# Substitutions in an antibody Fv directed at a head-to-tail connector protein

The target is a head-to-tail connector protein: MPEGIIAEVDEGFATIDFVDRSLRGPGLAKLIEIGGGESIDTLTRSGPRRQYRVPEGNAREAGLLDDPADAAPAPEPVVLPEGEPNEDWKFDQLKAYAADHDVDTDGMRSKAEVLAAIQGAGDPS

The starting Fv, numbered sequentially along each chain, is: VH: QVQLVQSGAEVKKPGSSVKVSCKASGGDFDINEYSWVRQAPGQGLEYLGEVLPLLGLTNYNKKFKGRVTITADKSTSTAYMELSSLRSEDTAVYYCARNNNYDYKNATYLEYWGQGTMVTVSS VL: DVVMTQSPLSLPVTLGQPASISCRSSQSLLFGDGLNFLNWFQQRPGQSPRRLIYKASNRSSGVPDRFSGSGSGTDFTLKISRVEAEDVGVYYCMQDFYDLLTFGQGTKLEIK

Predicted complex (target, then binder):
């Protein structure tokens, strides 16, 4: 799937966030082709963007989810680089480091946010 | 190939309404988002809102307190912006703009712009 | 609302010289490992705006390579390596990370 989409699956439904707004029209068109307009629930809760809740199978057929074979099954642990966290680390590496050090990064969507949280936590003795 | 052609200039009195049209050609009307942006004389750009014709989904800048209504007519491939309870401060050029969705790699926002429609509000 | 602040607001430049325009956002525009939802527009006198740069650093089709964008998070820069007469106009940054699109105030580029 194109970079710029967040899809989270829970209890047989996918919640789609078109972070890149130019992908929204084509993505919704595909979902309508698959399941009709009534299959799409628009979520206008607080947050930067509206989200769309659809059946998981519809989102998968539309190509908005990773293929189960491509979606990593509970993959091997993220291997962290040597040294201290910095801007060269990957996003998932920074989140893994935060988790190992009891830094809460839920809802953070950029490396800068996660890195700042790690650095701001200091020594949580 | 994509063209957005807007309706002509209008002169309106305070308290009235204006409805500007934006006729699209050269692409799939229904799946593209049509945004409205205005520019007061000598001023910068200000977003009003948008519509996705496929689902009739709209988004509005709350600054306008419900005075803006954006619609789309799929049968004519035309988007509309209506601004009610006009004030002199609403004097501006009103632009429609569209995203580009031909290619995920090049899918981008506000790529195509109409020629603009001057709306003058004077007593 | 995300506030976009440009500097300078007026930029007189000699033909052939470089130009640089700064844009700062009140919120981070960075998603994941490198997507920044920041755009640059050019508006020549009497014309509609034209998108120059999208996702912080990608040139739109037909935009000369003397235009480049850089930056991440909250700080972004548009550079023109050698200003030409046709570059006269107003330049705007705009964020499309949030549903409410917001523009910078504009930077007027003029030839000295």

None of these binders has been made or assayed; all structures and binding effects are predictions.

## Light CDR1 and the acidic contacts

The first design is heavy Y104V/light F31Y. Originally, heavy Y104 rests against target L23, and light F31 against target G4, I6 and V19. The pair is predicted to be tolerated, without gain, so the starting Fv remains the parent sequence. Heavy V104 keeps no stable contact and light Y31 retains only target I6 and V19, suggesting that the lost contacts matter little here.

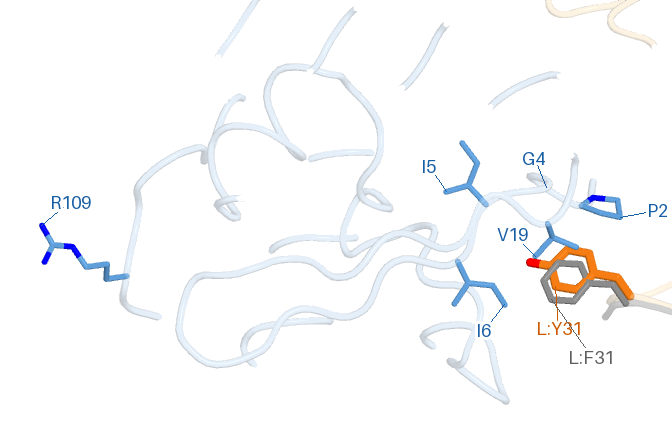
Light F31Y near target G4, I6 and V19, with the old side chain gray, the new one orange and target residues blue. The close-ups each come from a single predicted structure, whose polar contacts are dashed; only those that persist from model to model count as bonds in the text.

In light L35D/F37Y, the leucine being replaced touches target E3, and the phenylalanine target V19 and D20. This design scores about level with the parent sequence and is not kept. Light Y37 preserves both ring contacts. Light D35 loses its neighbor, perhaps offset by a new hydrogen bond from light D33 to the target G4 backbone.

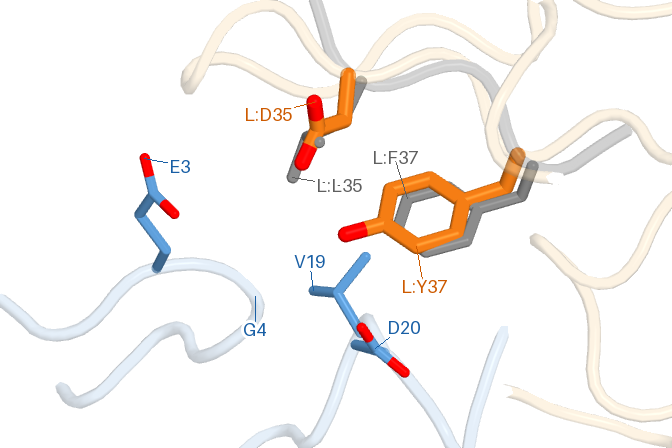
Light L35D/F37Y beside target E3, G4, V19 and D20.

Heavy E33S/light D99L replaces two acids that form salt bridges with target R24. Light D99 also pairs with target R50, lies against R49 and makes backbone-mediated hydrogen bonds with R21, P48 and R50. The change is predicted to be severely damaging and is discarded. No reliable pose emerges; losing charges opposite an arginine cluster is a plausible cause, but neither substitution is isolated.

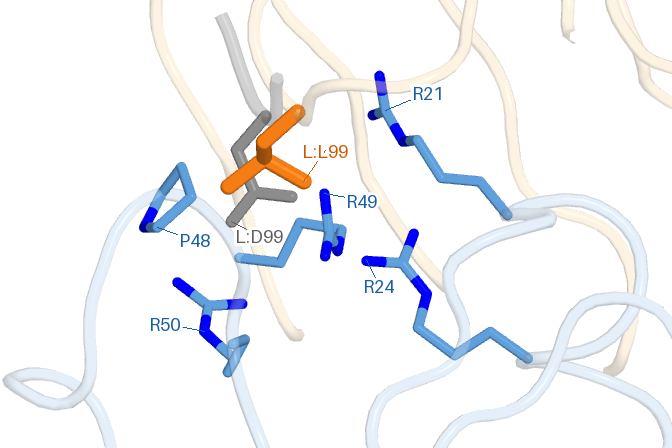
Light D99L with target R21, R24, P48, R49 and R50.

Light L35M/F97Y alters the leucine beside target E3 and a phenylalanine that touches target V19 and makes a backbone hydrogen bond to R49. Predicted to be advantageous, it becomes the parent sequence. Light M35 reaches target G4 as well as E3, while light Y97 keeps the earlier contacts. The longer, flexible methionine may fit this edge better, although the tyrosine could also contribute.

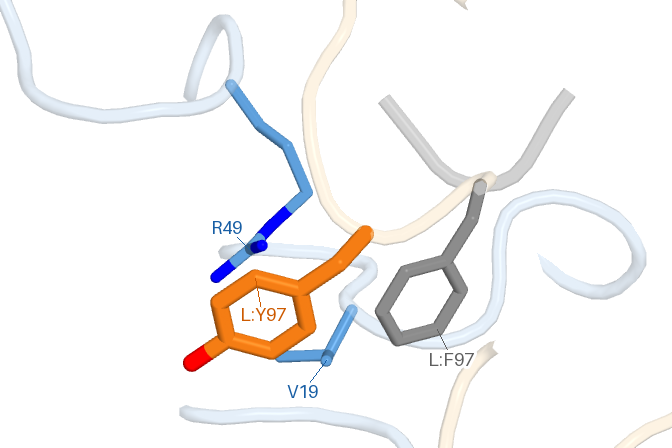
Light F97Y next to target V19 and R49.

Heavy T58V/light M35R changes that methionine, now on target E3 and G4, and a threonine with a backbone hydrogen bond to target R50. The design scores below the parent sequence and is dropped. Heavy V58 keeps the bond, while light R35 instead forms a salt bridge with target D20. That charge pair may not repay the lost packing, or the valine may carry its own cost.

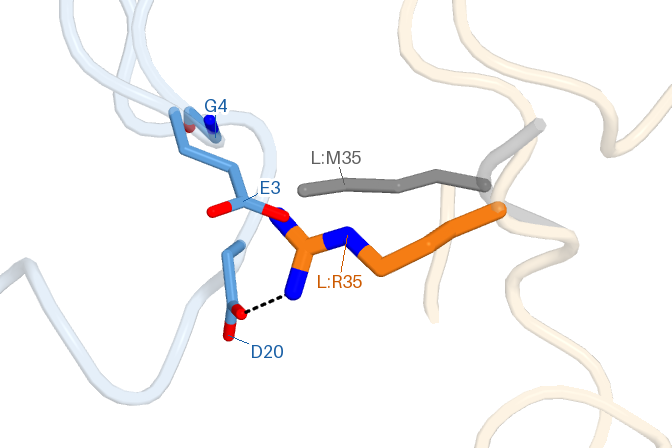
Light M35R among target E3, G4 and D20.

## The heavy chain along the target helix

In heavy E33A/L55M, the original glutamate pairs with target R24, and the leucine sits on target L28 and I32. The combination is predicted to be helpful and is carried forward. Heavy M55 adds target I40 to its contacts, plausibly filling the hydrophobic patch more fully. Heavy A33 only grazes target R24, but heavy I31 gains target G25, heavy L52 gains target R24, and light D99 shifts a salt bridge from target R24 to R21. Heavy E33 thus seems dispensable, which casts suspicion on light D99L in the earlier pair.

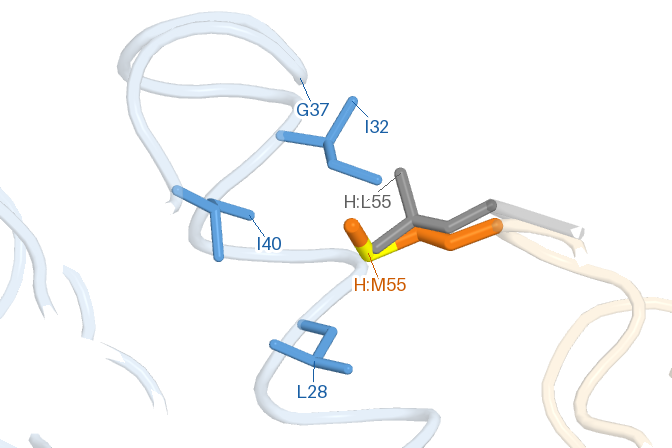
Heavy L55M with target L28, I32, G37 and I40.

Heavy L52N/A107M replaces a leucine lying on target R24 and G25 and an alanine just within reach of target D20 and S22. It scores far below the parent sequence, which stands. Heavy N52 merely brushes target G25 and L28, and heavy N101 loses target P26. Heavy M107 gains packing with target S22 and L23, but this and other new contacts may be outweighed by lost nonpolar contact with the helix.

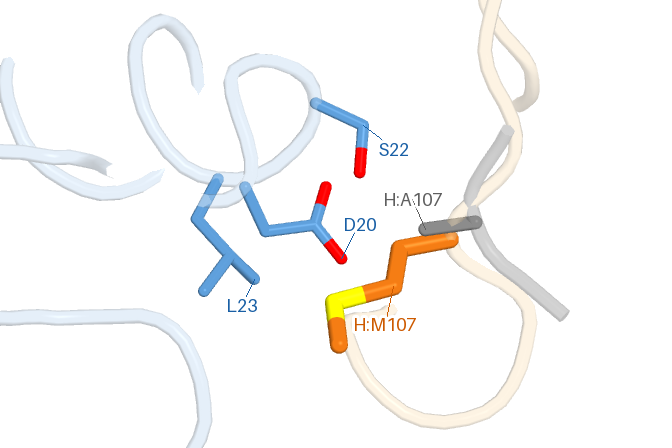
Heavy A107M near target D20, S22 and L23.

Heavy A33R/E50V changes two neighbors of target R24: the alanine skims it, and the glutamate forms a salt bridge with it. The design is predicted to be very harmful and is rejected. Its pose is uncertain, but removing an acid and adding a base beside target arginines probably creates repulsion.

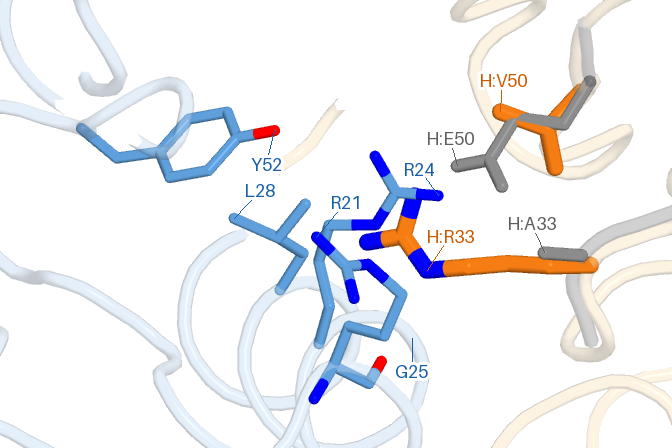
Heavy A33R/E50V, laid onto the earlier design's pose, with target R21, R24, G25, L28 and Y52.

Heavy T58Y/A107Q revisits the threonine bonded through its backbone to target R50 and the alanine near target D20 and S22. Predicted to be damaging, it is set aside. The backbone bond persists, heavy Q107 makes only glancing contacts, and heavy L52 loses target G25. Added bulk may disturb the fit against the helix while offering little in return.

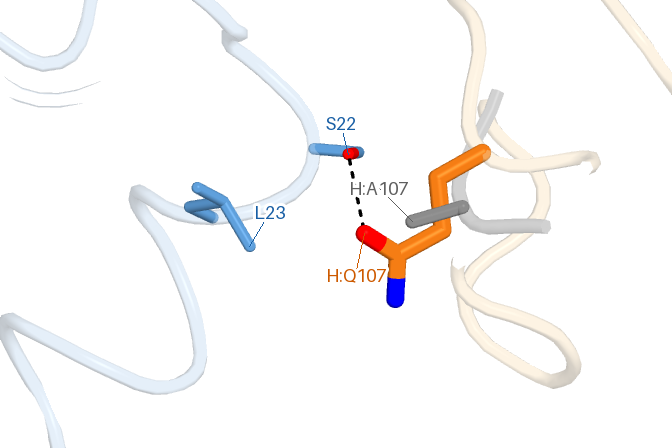
Heavy A107Q beside target S22 and L23.

## The CDR3 loops and their neighbors

In heavy Y109W/light M35L, the tyrosine initially contacts target R21 and S22, and the methionine target E3. The design scores below the parent sequence and is not retained. Heavy W109 keeps both partners, but light L35 has no lasting contact. Heavy Y104 trades target L23 for G4 and D20, and light F31 loses target G4. Either the larger ring or the loss of methionine could be responsible.

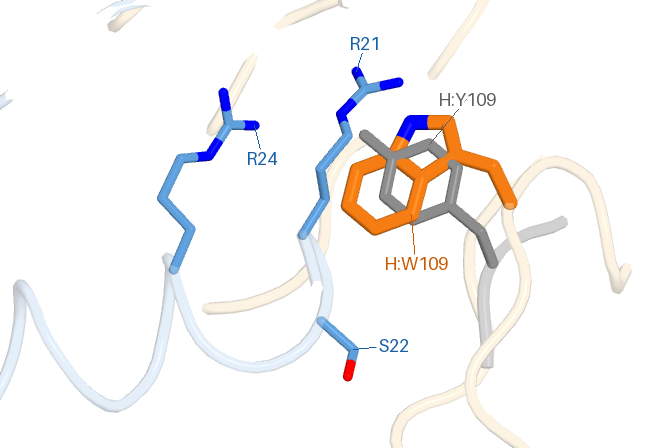
Heavy Y109W with target R21, S22 and R24.

Heavy L57I/light Y98F alters residues that rest on target Y52 and P48, respectively. It is predicted to be harmless but no better, leaving the parent sequence unchanged. Both contacts survive, and heavy I57 adds target R50. Heavy Y102 replaces heavy N101 on target P26, and heavy Y109 gains a hydrogen bond to target R24. The ring of light Y98 seems sufficient without its hydroxyl.

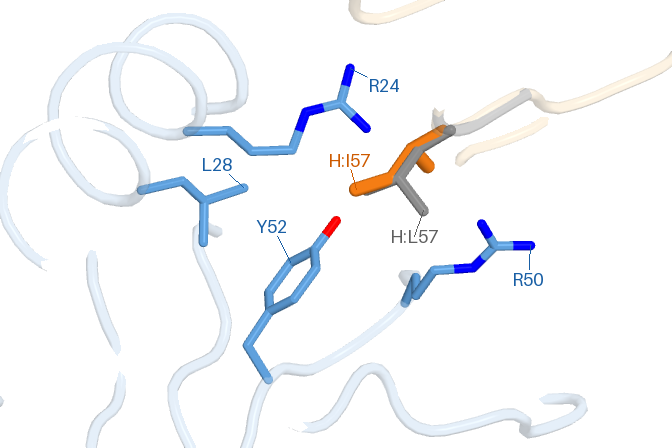
Heavy L57I, with the old binder laid onto the new pose, near target R24, L28, R50 and Y52.

Heavy L52E/light D99E changes the leucine on target R24 and G25 and the aspartate engaging target R21, P48, R49 and R50. The pair is predicted to be strongly damaging and is discarded. Light E99 keeps the backbone bonds and forms salt bridges with target R24 and R50 instead of R21, whereas heavy E52 scarcely meets the helix. As with asparagine, a polar replacement for heavy L52 is the likelier cause, though the longer light-chain acid may contribute.

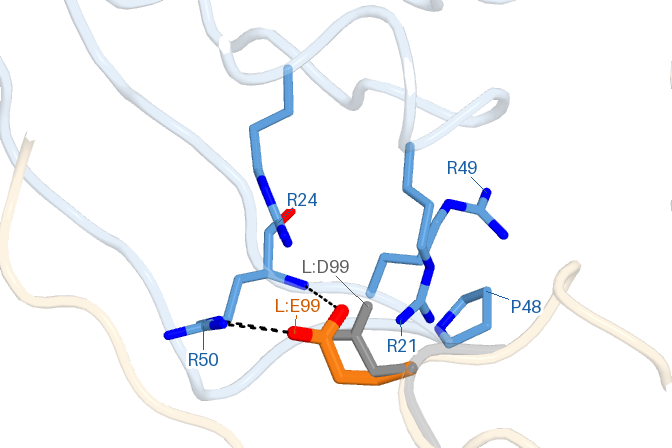
Light D99E among target R21, R24, P48, R49 and R50.

Heavy N101S/light G32S replaces an asparagine touching target P26 and a glycine without persistent target contact. It scores above the parent sequence and takes its place. Heavy S101 keeps target P26 and hydrogen-bonds to the target S22 backbone, while light S32 stays unengaged. Heavy N99 and N100 also gain contacts with target S22, and heavy Y104 with target G4, although heavy L52 loses target R24. The smaller side chain at heavy 101 may let the loop settle closer.

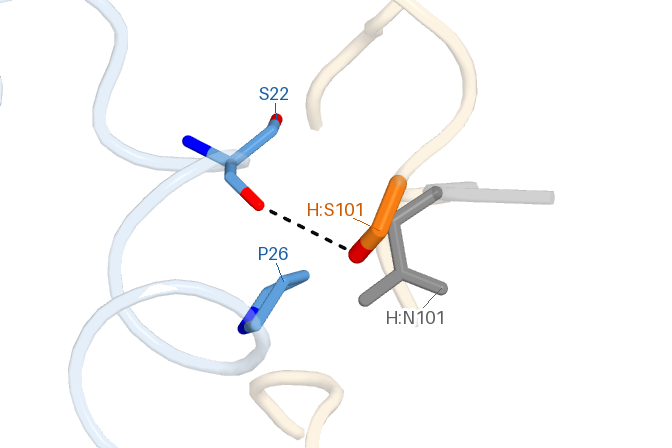
Heavy N101S next to target S22 and P26.

Heavy Y104L/Y109S exchanges two tyrosines. The first covers target E3, G4, D20 and L23; the second lies on target R21 and S22 and hydrogen-bonds to R21 and R24. The design is predicted to be highly harmful and is not adopted. Heavy L104 retains only target L23, heavy S109 hardly reaches the target, and heavy N100 loses its bond to target S22. Since heavy Y104V is tolerated in an earlier background, losing heavy Y109 probably matters more.

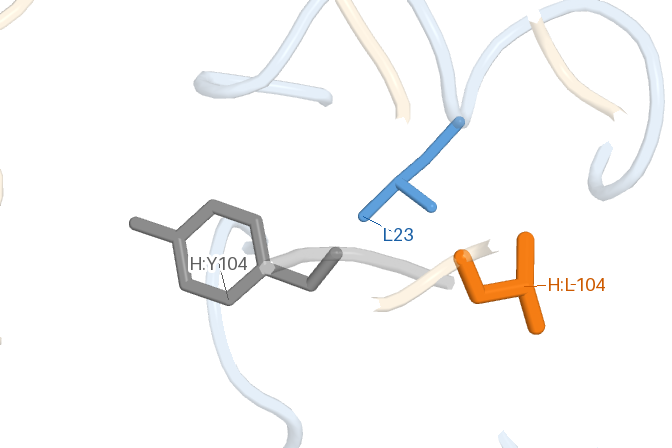
Heavy Y104L beside target L23, with the old binder laid onto the new pose.

## The interface as a whole

The best design carries heavy E33A/L55M/N101S and light G32S/L35M/F97Y, and in the predictions it scores far above the starting Fv: VH: QVQLVQSGAEVKKPGSSVKVSCKASGGDFDINAYSWVRQAPGQGLEYLGEVLPLMGLTNYNKKFKGRVTITADKSTSTAYMELSSLRSEDTAVYYCARNNSYDYKNATYLEYWGQGTMVTVSS VL: DVVMTQSPLSLPVTLGQPASISCRSSQSLLFSDGMNFLNWFQQRPGQSPRRLIYKASNRSSGVPDRFSGSGSGTDFTLKISRVEAEDVGVYYCMQDYYDLLTFGQGTKLEIK

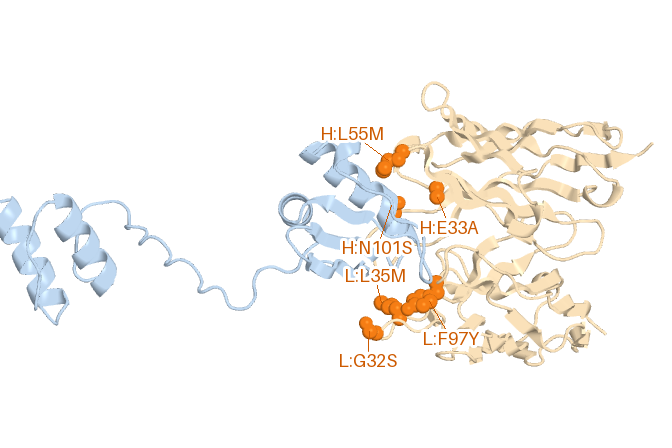
The final complex, with the target pale blue, the binder pale orange and side chains that differ from the start as orange spheres.

The predictions favor acids at heavy 50 and light 99, facing the target arginines around R21 and R24, with tyrosine at heavy 109 supplying both packing and hydrogen bonds. Along the target helix from G25 to I32, they favor nonpolar side chains: leucine at heavy 52 and methionine at heavy 55, beside the unvaried heavy L54. Small residues appear to suit heavy 33, 101 and 107. Aromatic rings at light 31, 37, 97 and 98 cover target V19 and P48, and methionine seems the best of the residues tried at light 35, though it has no steady contact in the final model.

The predictions disfavor removing those two acids, adding positive charge near target R24, making heavy 52 polar, enlarging heavy 107, and replacing heavy T58 or Y109. Because every design pairs two substitutions, each preference at a single position remains an inference.